# Design review of a minibinder against a valyl-tRNA synthetase arm domain

The site poses a problem of mixed chemistry: hydrophobic side chains lie along the target's helices among lysines, arginines and carboxylates, so a binder has to cover the nonpolar surface while leaving the charges paired or in water. The target is the valyl-tRNA synthetase tRNA-binding arm domain-containing protein of Phocaeicola vulgatus, possibly just one domain of it.

Target sequence: MTGYINRQNENLLDNIIDRIEYFKGFISKIEEKLKNDSFINKAPESIIKREKQKLEDSKSQLLLLQEKMRTITNE

The starting design is a minibinder of 78 residues in three helices.

Starting sequence: DEELEELFELALARLSPSSRRAIKRAMKRFERKMRGIGRAAARKREEGEDEAEVEDEAEDMMFEAMFELLQDIINILQ

Here is the predicted structure of the unmutated complex.
Amino acid sequence: MTGYINRQNENLLDNIIDRIEYFKGFISKIEEKLKNDSFINKAPESIIKREKQKLEDSKSQLLLLQEKMRTITNE
Amino acid sequence: DEELEELFELALARLSPSSRRAIKRAMKRFERKMRGIGRAAARKREEGEDEAEVEDEAEDMMFEAMFELLQDIINILQ
């Protein structure tokens, strides 16, 4: 029983970490896009604003997630 | 700063069984959504839609799904 419980927690942890790393990959792609002169000079302003908003929201979400986890572990 | 993986490991170990079950449900919903996005993209490629447009749309949908998953987890951790 103990090994089964530990395996369930490890699978959930691994899955969440994989998804967060994948999410960070999207953040990096947005950052690269916003640094690309061709994109900045050619894309419609509304598209650029949307990418900037996605970037800001994504970074804030990760910081909030980290804060929530720190609260749980510090209690 | 601490590694995100270590922080998650400690946090998950301290969660109630109901919170862990809720996170597992959120992960399952996410996985179903990702499979649906993949099926929709495959269908569009078979219909002859432009590959670059299919991939861009799929990536946008995957980003939204990822954002929603993280939001679900944040809400559960409250």
């Amino acid at each position: 029983m103990t090994g089964y419980i530990n395996r369930q927690n490890e699978n959930l942890l691994d899955n969440i970490i994989d998804r967060i790393e994948y999410f960070k990959g999207f953040i990096s792609k947005i950052e690269e896009k916003l640094k690309n002169d061709s994109f900045i000079n050619k894309a419609p302003e509304s598209i650029i604003k949307r990418e900037k908003q996605k970037l800001e929201d994504s970074k804030s979400q990760l910081l909030l997630l980290q804060e929530k986890m720190r609260t749980i572990t510090n209690e | 700063d601490e590694e995100l993986e270590e922080l998650f490991e400690l946090a998950l170990a301290r969660l109630s069984p109901s919170s862990r079950r809720a996170i597992k449900r959120a992960m399952k919903r996410f996985e179903r959504k990702m499979r649906g996005i993949g099926r929709a993209a495959a269908r569009k490629r078979e219909e002859g839609e432009d590959e670059a447009e299919v991939e861009d749309e799929a990536e946008d949908m995957m980003f939204e799904a990822m954002f929603e998953l993280l939001q679900d987890i944040i809400n559960i951790l409250q």

All structures and outcomes here are computed predictions, untested by experiment. Each variant adds one binder mutation to the incumbent, meaning the best design so far.

(1) The p.Met66Gly variant is set against the incumbent, and its predicted binding is indistinguishable. Met66, on the binder's third helix, lies against target Arg19, Tyr22 and Phe23, whereas glycine only grazes Phe23. Removing so much nonpolar surface would ordinarily carry a cost, and the contacts do not explain why none appears. The starting design remains the incumbent.

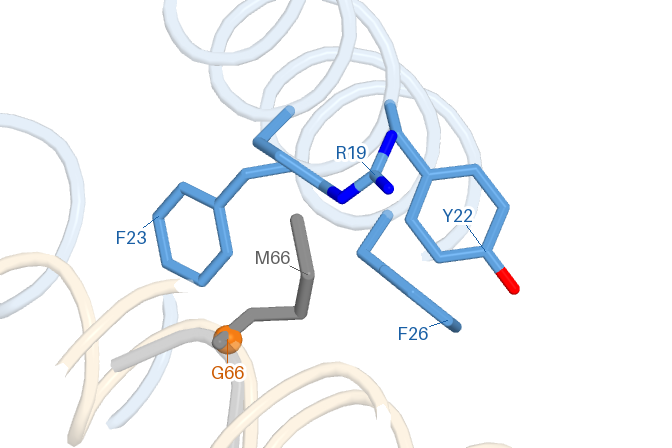
Binder mutation p.Met66Gly, with the old side chain in gray, the new residue in orange and target Arg19, Tyr22, Phe23 and Phe26 in blue. The close-ups each come from a single predicted structure, whose polar contacts are dashed; only those that persist from model to model count as bonds in the text.

(2) The mutation p.Phe63Leu makes predicted binding stronger. On the third helix, leucine meets the same target residues as phenylalanine: Phe23, Phe26 and Lys54. Elsewhere, binder Glu3 and Asp56 gain salt bridges to target Arg70 and Lys33 respectively, and some first-helix packing is lost. A compact, branched side chain may fit beside the target's rings more easily than another ring does. Leu63 is carried forward.

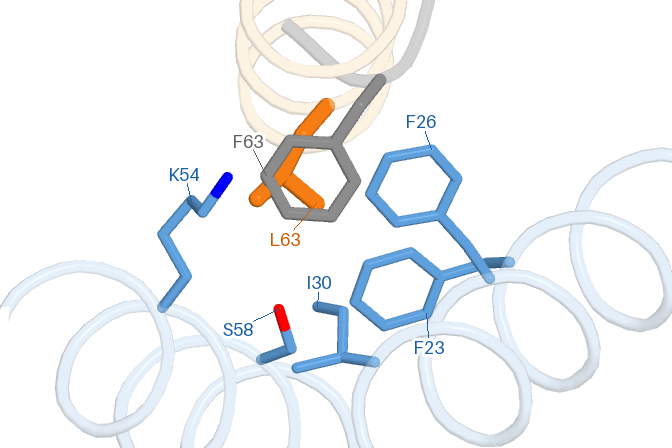
Mutation p.Phe63Leu with target Phe23, Phe26, Ile30, Lys54 and Ser58.

(3) Variant p.Leu63Met behaves in the prediction as a severely compromised binder. Methionine keeps target Phe26 and Lys54 but trades Phe23 for Ile30, and the bridge from binder Asp56 to target Lys33 disappears. Phenylalanine, leucine and methionine are all hydrophobic, so shape is the likelier distinction, with the flexible, unbranched chain perhaps settling in a less useful place. Leu63 stays.

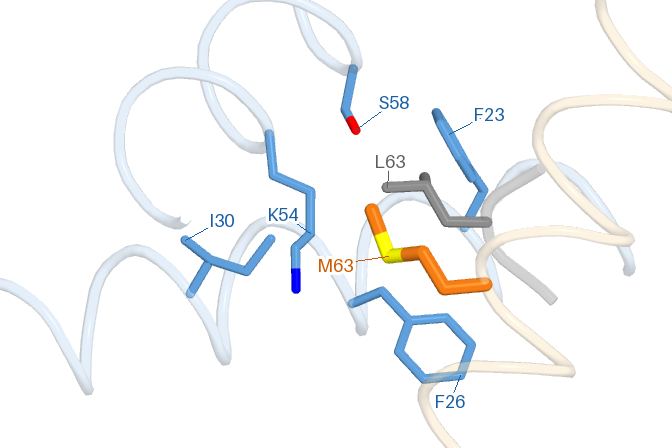
Mutation p.Leu63Met with target Phe23, Phe26, Ile30, Lys54 and Ser58.

(4) The binder with p.Phe30Tyr is expected to bind about as avidly as the incumbent. Either ring at this second-helix position rests against target Arg19. The added hydroxyl finds no hydrogen-bond partner on the target, which suggests that it adds little to what the ring already provides. Phe30 is retained.

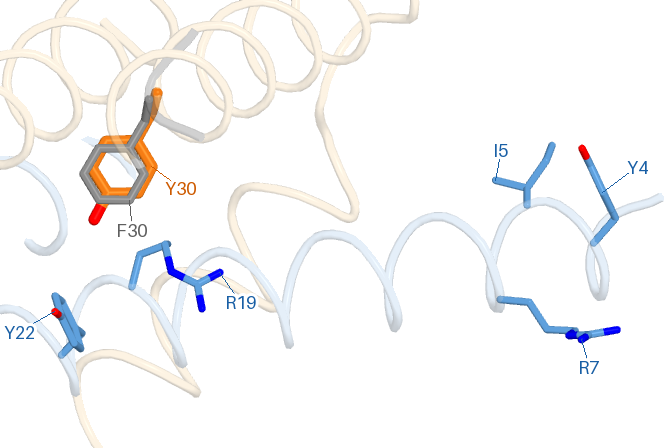
Mutation p.Phe30Tyr with target Tyr4, Arg19 and Tyr22.

(5) Relative to the incumbent, p.Leu77Phe is predicted to bind about the same. Near the end of the third helix, leucine touches target Met69, and phenylalanine reaches Ile72 as well. Binder Gln78 meanwhile loses its own contact with target Ile72, so the larger ring may mostly redistribute the packing. Leu77 is kept.

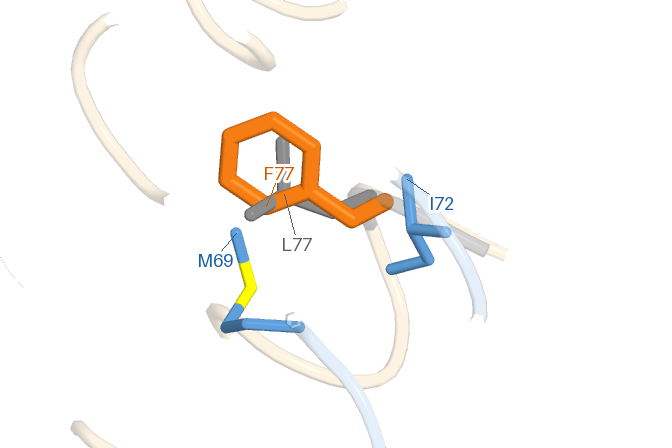
Mutation p.Leu77Phe with target Met69 and Ile72.

(6) The mutation p.Asp56Asn is computed to be binding-neutral. Asp56, on the third helix, forms a salt bridge with target Lys33 but also sits near the like charge of target Glu51. Asparagine only brushes target Arg50, Glu51 and Lys54. Losing an attraction and a repulsion together plausibly leaves the balance unchanged. Asp56 stays.

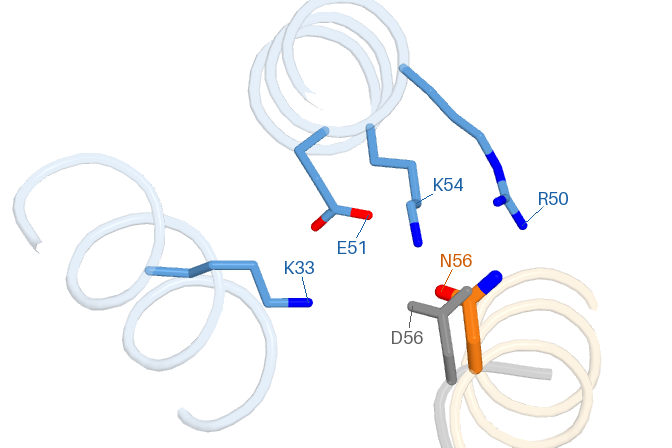
Mutation p.Asp56Asn with target Lys33, Arg50, Glu51 and Lys54.

(7) Set against the incumbent, the p.Lys28Tyr variant shows no clear difference in modelled binding. Neither lysine nor tyrosine at this second-helix position makes a lasting contact with the target, so exchanging a charge for an aromatic ring presumably has little to act on. The mutation is not taken up.

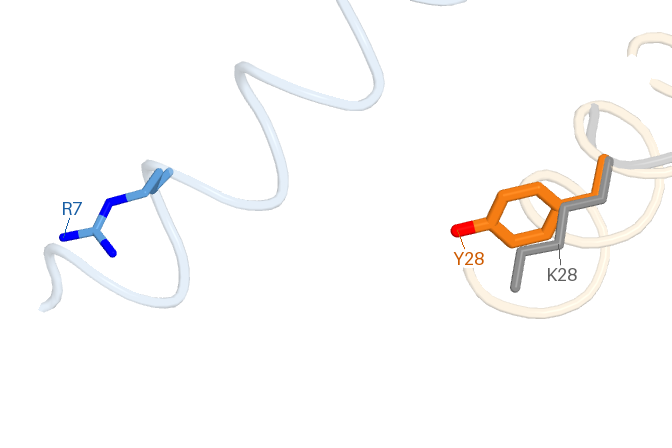
Mutation p.Lys28Tyr with target Arg7.

(8) The mutation p.Glu31Asp makes computed binding stronger. Glu31, on the second helix, pairs with target Arg19 in the starting design but has no stable partner in the incumbent. Aspartate restores that salt bridge and both packs against and hydrogen-bonds to target Tyr4. The charge is unchanged, so the gain probably comes from placement: a chain shorter by one methylene may hold its carboxylate more steadily near both partners. Asp31 joins Leu63 in the incumbent.

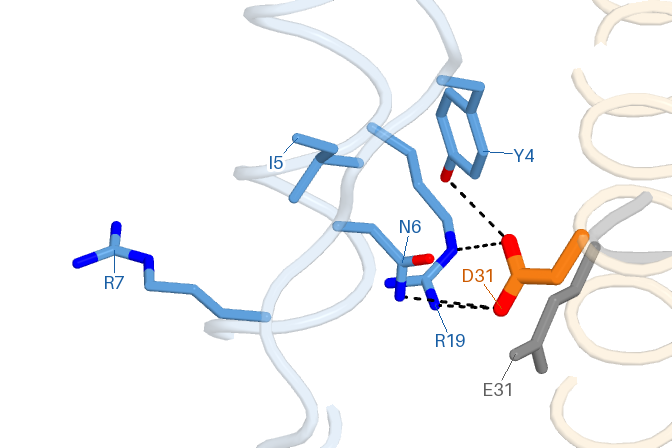
Mutation p.Glu31Asp with target Tyr4, Asn6 and Arg19.

(9) Variant p.Arg14Lys is modelled as a binder equivalent to the incumbent. Arg14, on the first helix, donates a hydrogen bond to the backbone of target Ile72, while the shorter lysine holds no persistent contact. That bond appears to be worth little, perhaps because water can replace it near the end of the target helix. Arg14 remains.

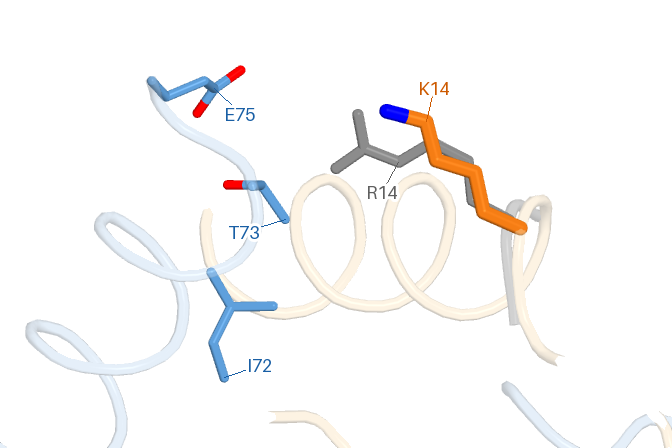
Mutation p.Arg14Lys with target Ile72, Thr73 and Glu75.

(10) The binder with p.Glu5Val is predicted to bind as avidly as the incumbent. Glu5, on the first helix, lies across target Leu13 and Ile17, with its charge close to target Asp14. Valine removes that repulsion and keeps Ile17 but no longer reaches Leu13, and these effects may cancel. Glu5 is kept.

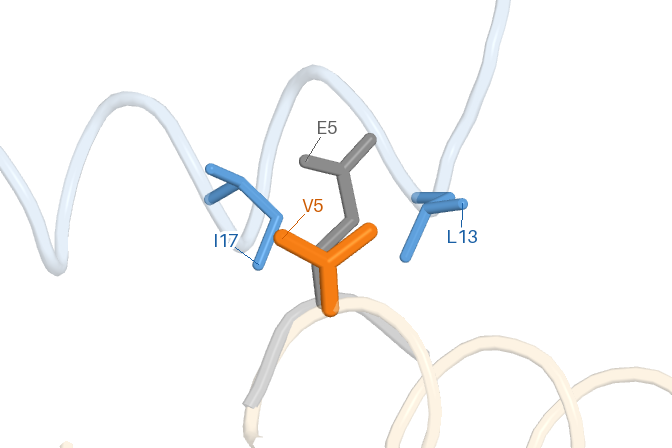
Mutation p.Glu5Val with target Leu13 and Ile17.

(11) Relative to the incumbent, p.Ala11Phe is expected to bind worse. Ala11, on the first helix, scarcely reaches target Met69, Ile72 and Thr73. Phenylalanine packs against Met69 and Ile72, but binder Leu4 loses target Met69 and binder Ile74 loses target Lys68, while other third-helix contacts form. The ring may be too bulky for the space, forcing its neighbours into a poorer arrangement. Ala11 stays.

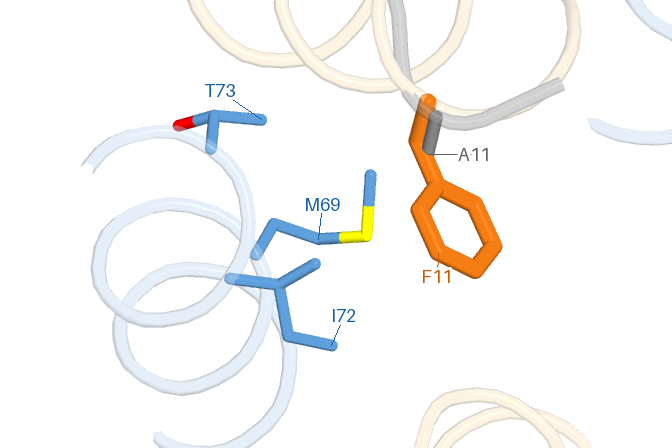
Mutation p.Ala11Phe with target Met69, Ile72 and Thr73.

(12) The mutation p.Asp60Gly is neutral for predicted binding. Asp60, on the third helix, forms salt bridges with target Arg50 and Lys54, whereas glycine makes only glancing contact with Lys54. That lysine gains a backbone hydrogen bond with binder Asp56 and a salt bridge with binder Glu59, which may make up for the loss. The incumbent is unchanged.

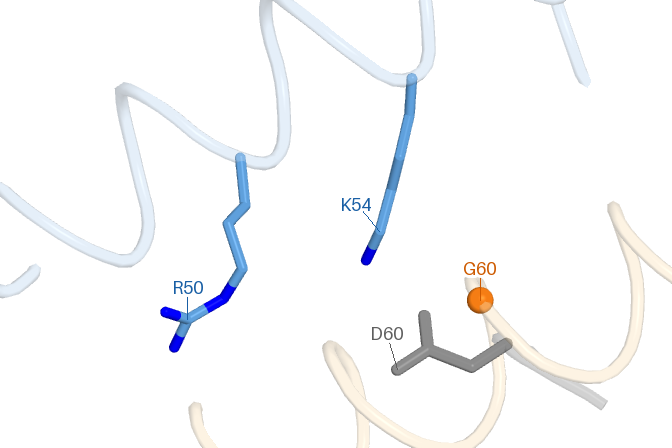
Mutation p.Asp60Gly with target Arg50 and Lys54.

(13) The p.Met27Asn variant is compared with the incumbent, and its predicted binding is far inferior. Met27, on the second helix, fits against target Asn15, Ile16 and Arg19. Asparagine still touches Ile16 and Arg19 but loses Asn15. The size of the penalty probably reflects chemistry more than reach, since a polar amide pressed against isoleucine gives up water without gaining a hydrogen bond to the target. Met27 is retained.

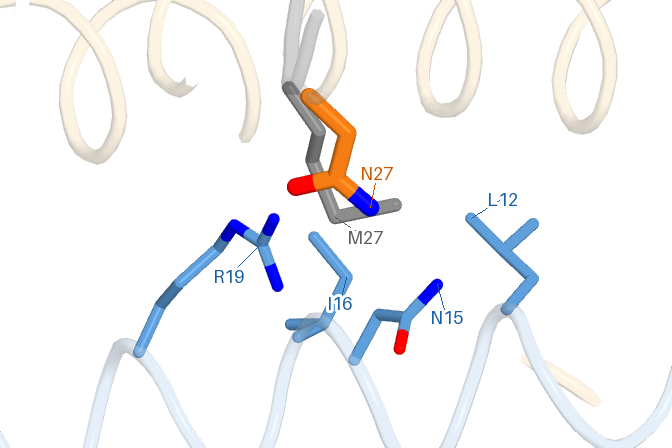
Mutation p.Met27Asn with target Leu12, Asn15, Ile16 and Arg19.

(14) The mutation p.Glu55Asp makes modelled binding no different. Glu55, on the third helix, hydrogen-bonds to the backbone of target Met1, and aspartate leans on target Thr2 instead. Chain ends are often mobile, so exchanging one contact there for another may matter little. Glu55 stays.

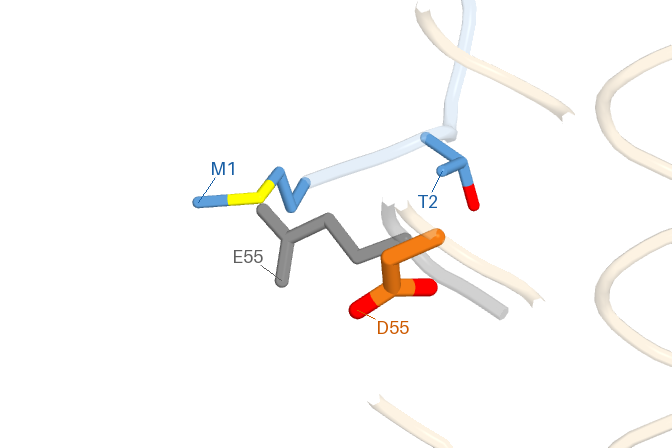
Mutation p.Glu55Asp with target Met1 and Thr2.

(15) Variant p.Ala11Ser behaves in the prediction as the incumbent's equal. Serine sits more closely against target Met69 than alanine does, but binder Leu4 loses target Ile20, Leu65 and Met69, while binder Phe8 and Leu70 gain contacts. Taken with the phenylalanine result, this suggests that small size matters more than polarity at this first-helix position. Ala11 is kept.

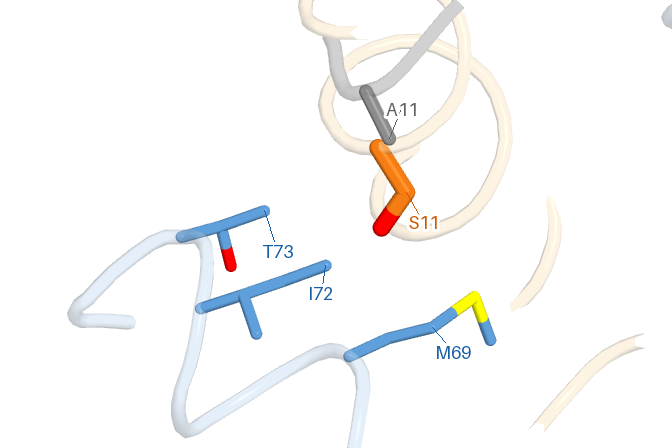
Mutation p.Ala11Ser with target Met69, Ile72 and Thr73.

(16) The binder with p.Arg20Tyr is expected to hold the target as avidly as the incumbent does. Arg20, on the second helix, rests on target Leu12. Tyrosine keeps that contact, packs against target Gln8 and Asn9, and hydrogen-bonds to their backbone. The richer contacts do not explain the flat result, though the new bonds may merely replace bonds to water. Arg20 remains.

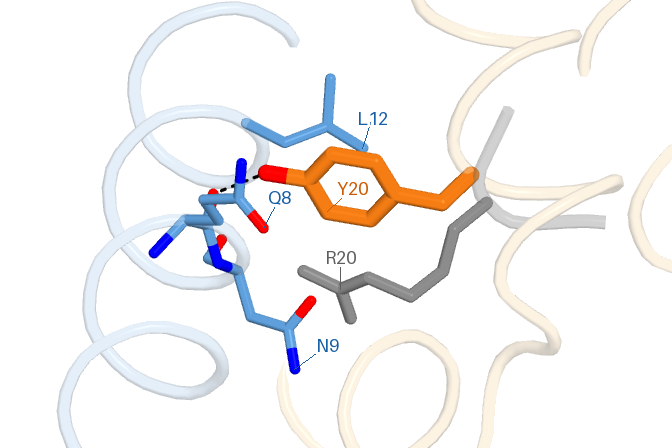
Mutation p.Arg20Tyr with target Gln8, Asn9 and Leu12.

(17) Relative to the incumbent, p.Asp60Ser is predicted to bind better. Serine replaces the salt bridges to target Arg50 and Lys54 with a hydrogen bond to Lys54. Nearby on the third helix, binder Glu55 gains a salt bridge with target Lys33, and binder Asp56 gains packing with target Ile47 and a backbone hydrogen bond to target Lys54. Glycine also removes the charge yet brings no gain, so serine may help by easing an acidic cluster while keeping a polar contact and a less flexible backbone than glycine's. Ser60 is carried forward.

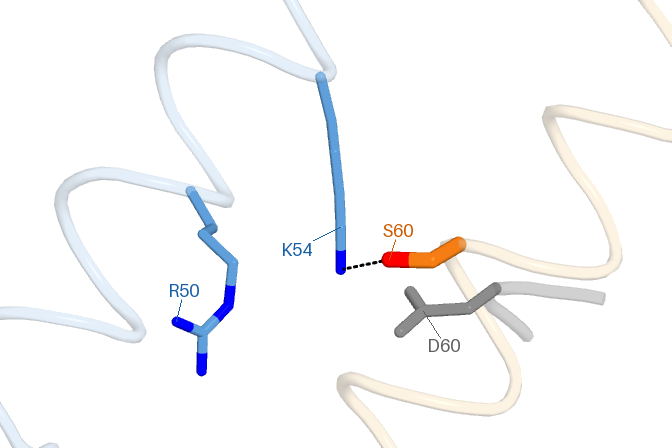
Mutation p.Asp60Ser with target Arg50 and Lys54.

The best design overall combines p.Phe63Leu, p.Glu31Asp and p.Asp60Ser. It is predicted to bind far better than the starting design, and its interface is modelled with confidence.

Final sequence: DEELEELFELALARLSPSSRRAIKRAMKRFDRKMRGIGRAAARKREEGEDEAEVEDEAESMMLEAMFELLQDIINILQ

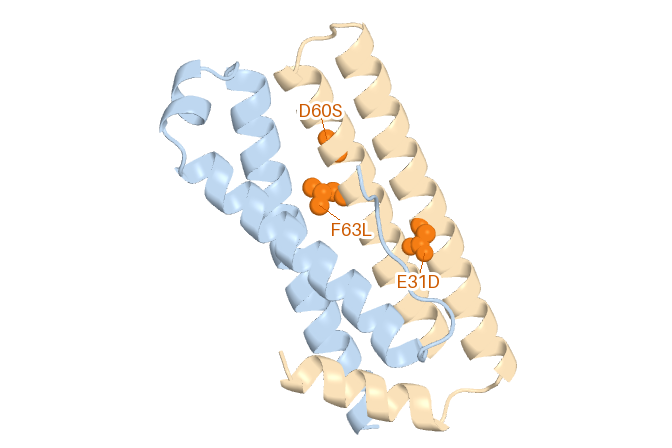
The whole final complex, with the target in pale blue, the binder in pale orange and the side chains that differ from the start as orange spheres.

Against this target, the predictions favor well-fitted hydrophobic side chains at binder positions 27 and 63. Methionine at 27 covers target Ile16 and its neighbours. At 63, beside target Phe26 and Lys54, leucine is preferred to phenylalanine and strongly preferred to methionine. Its contact with target Phe23 is absent from the final model, so that contact alone is a doubtful explanation. Binder Leu4, Leu7, Phe8, Leu12, Phe67, Leu70 and Ile74 supply much of the remaining nonpolar surface, although no variant tests them.

Among polar residues, the predictions favor short side chains at positions 31 and 60: aspartate facing target Tyr4 and Arg19, and serine facing target Lys54, with binder Glu55, Asp56 and Glu59 pairing with the target's basic patch. Binder position 11 is best kept small, and the substitutions tried at 5, 14, 20, 28, 30, 55, 56, 66 and 77 make little computed difference. The choices to avoid are a bulky ring at 11, a short polar amide at 27 and methionine at 63.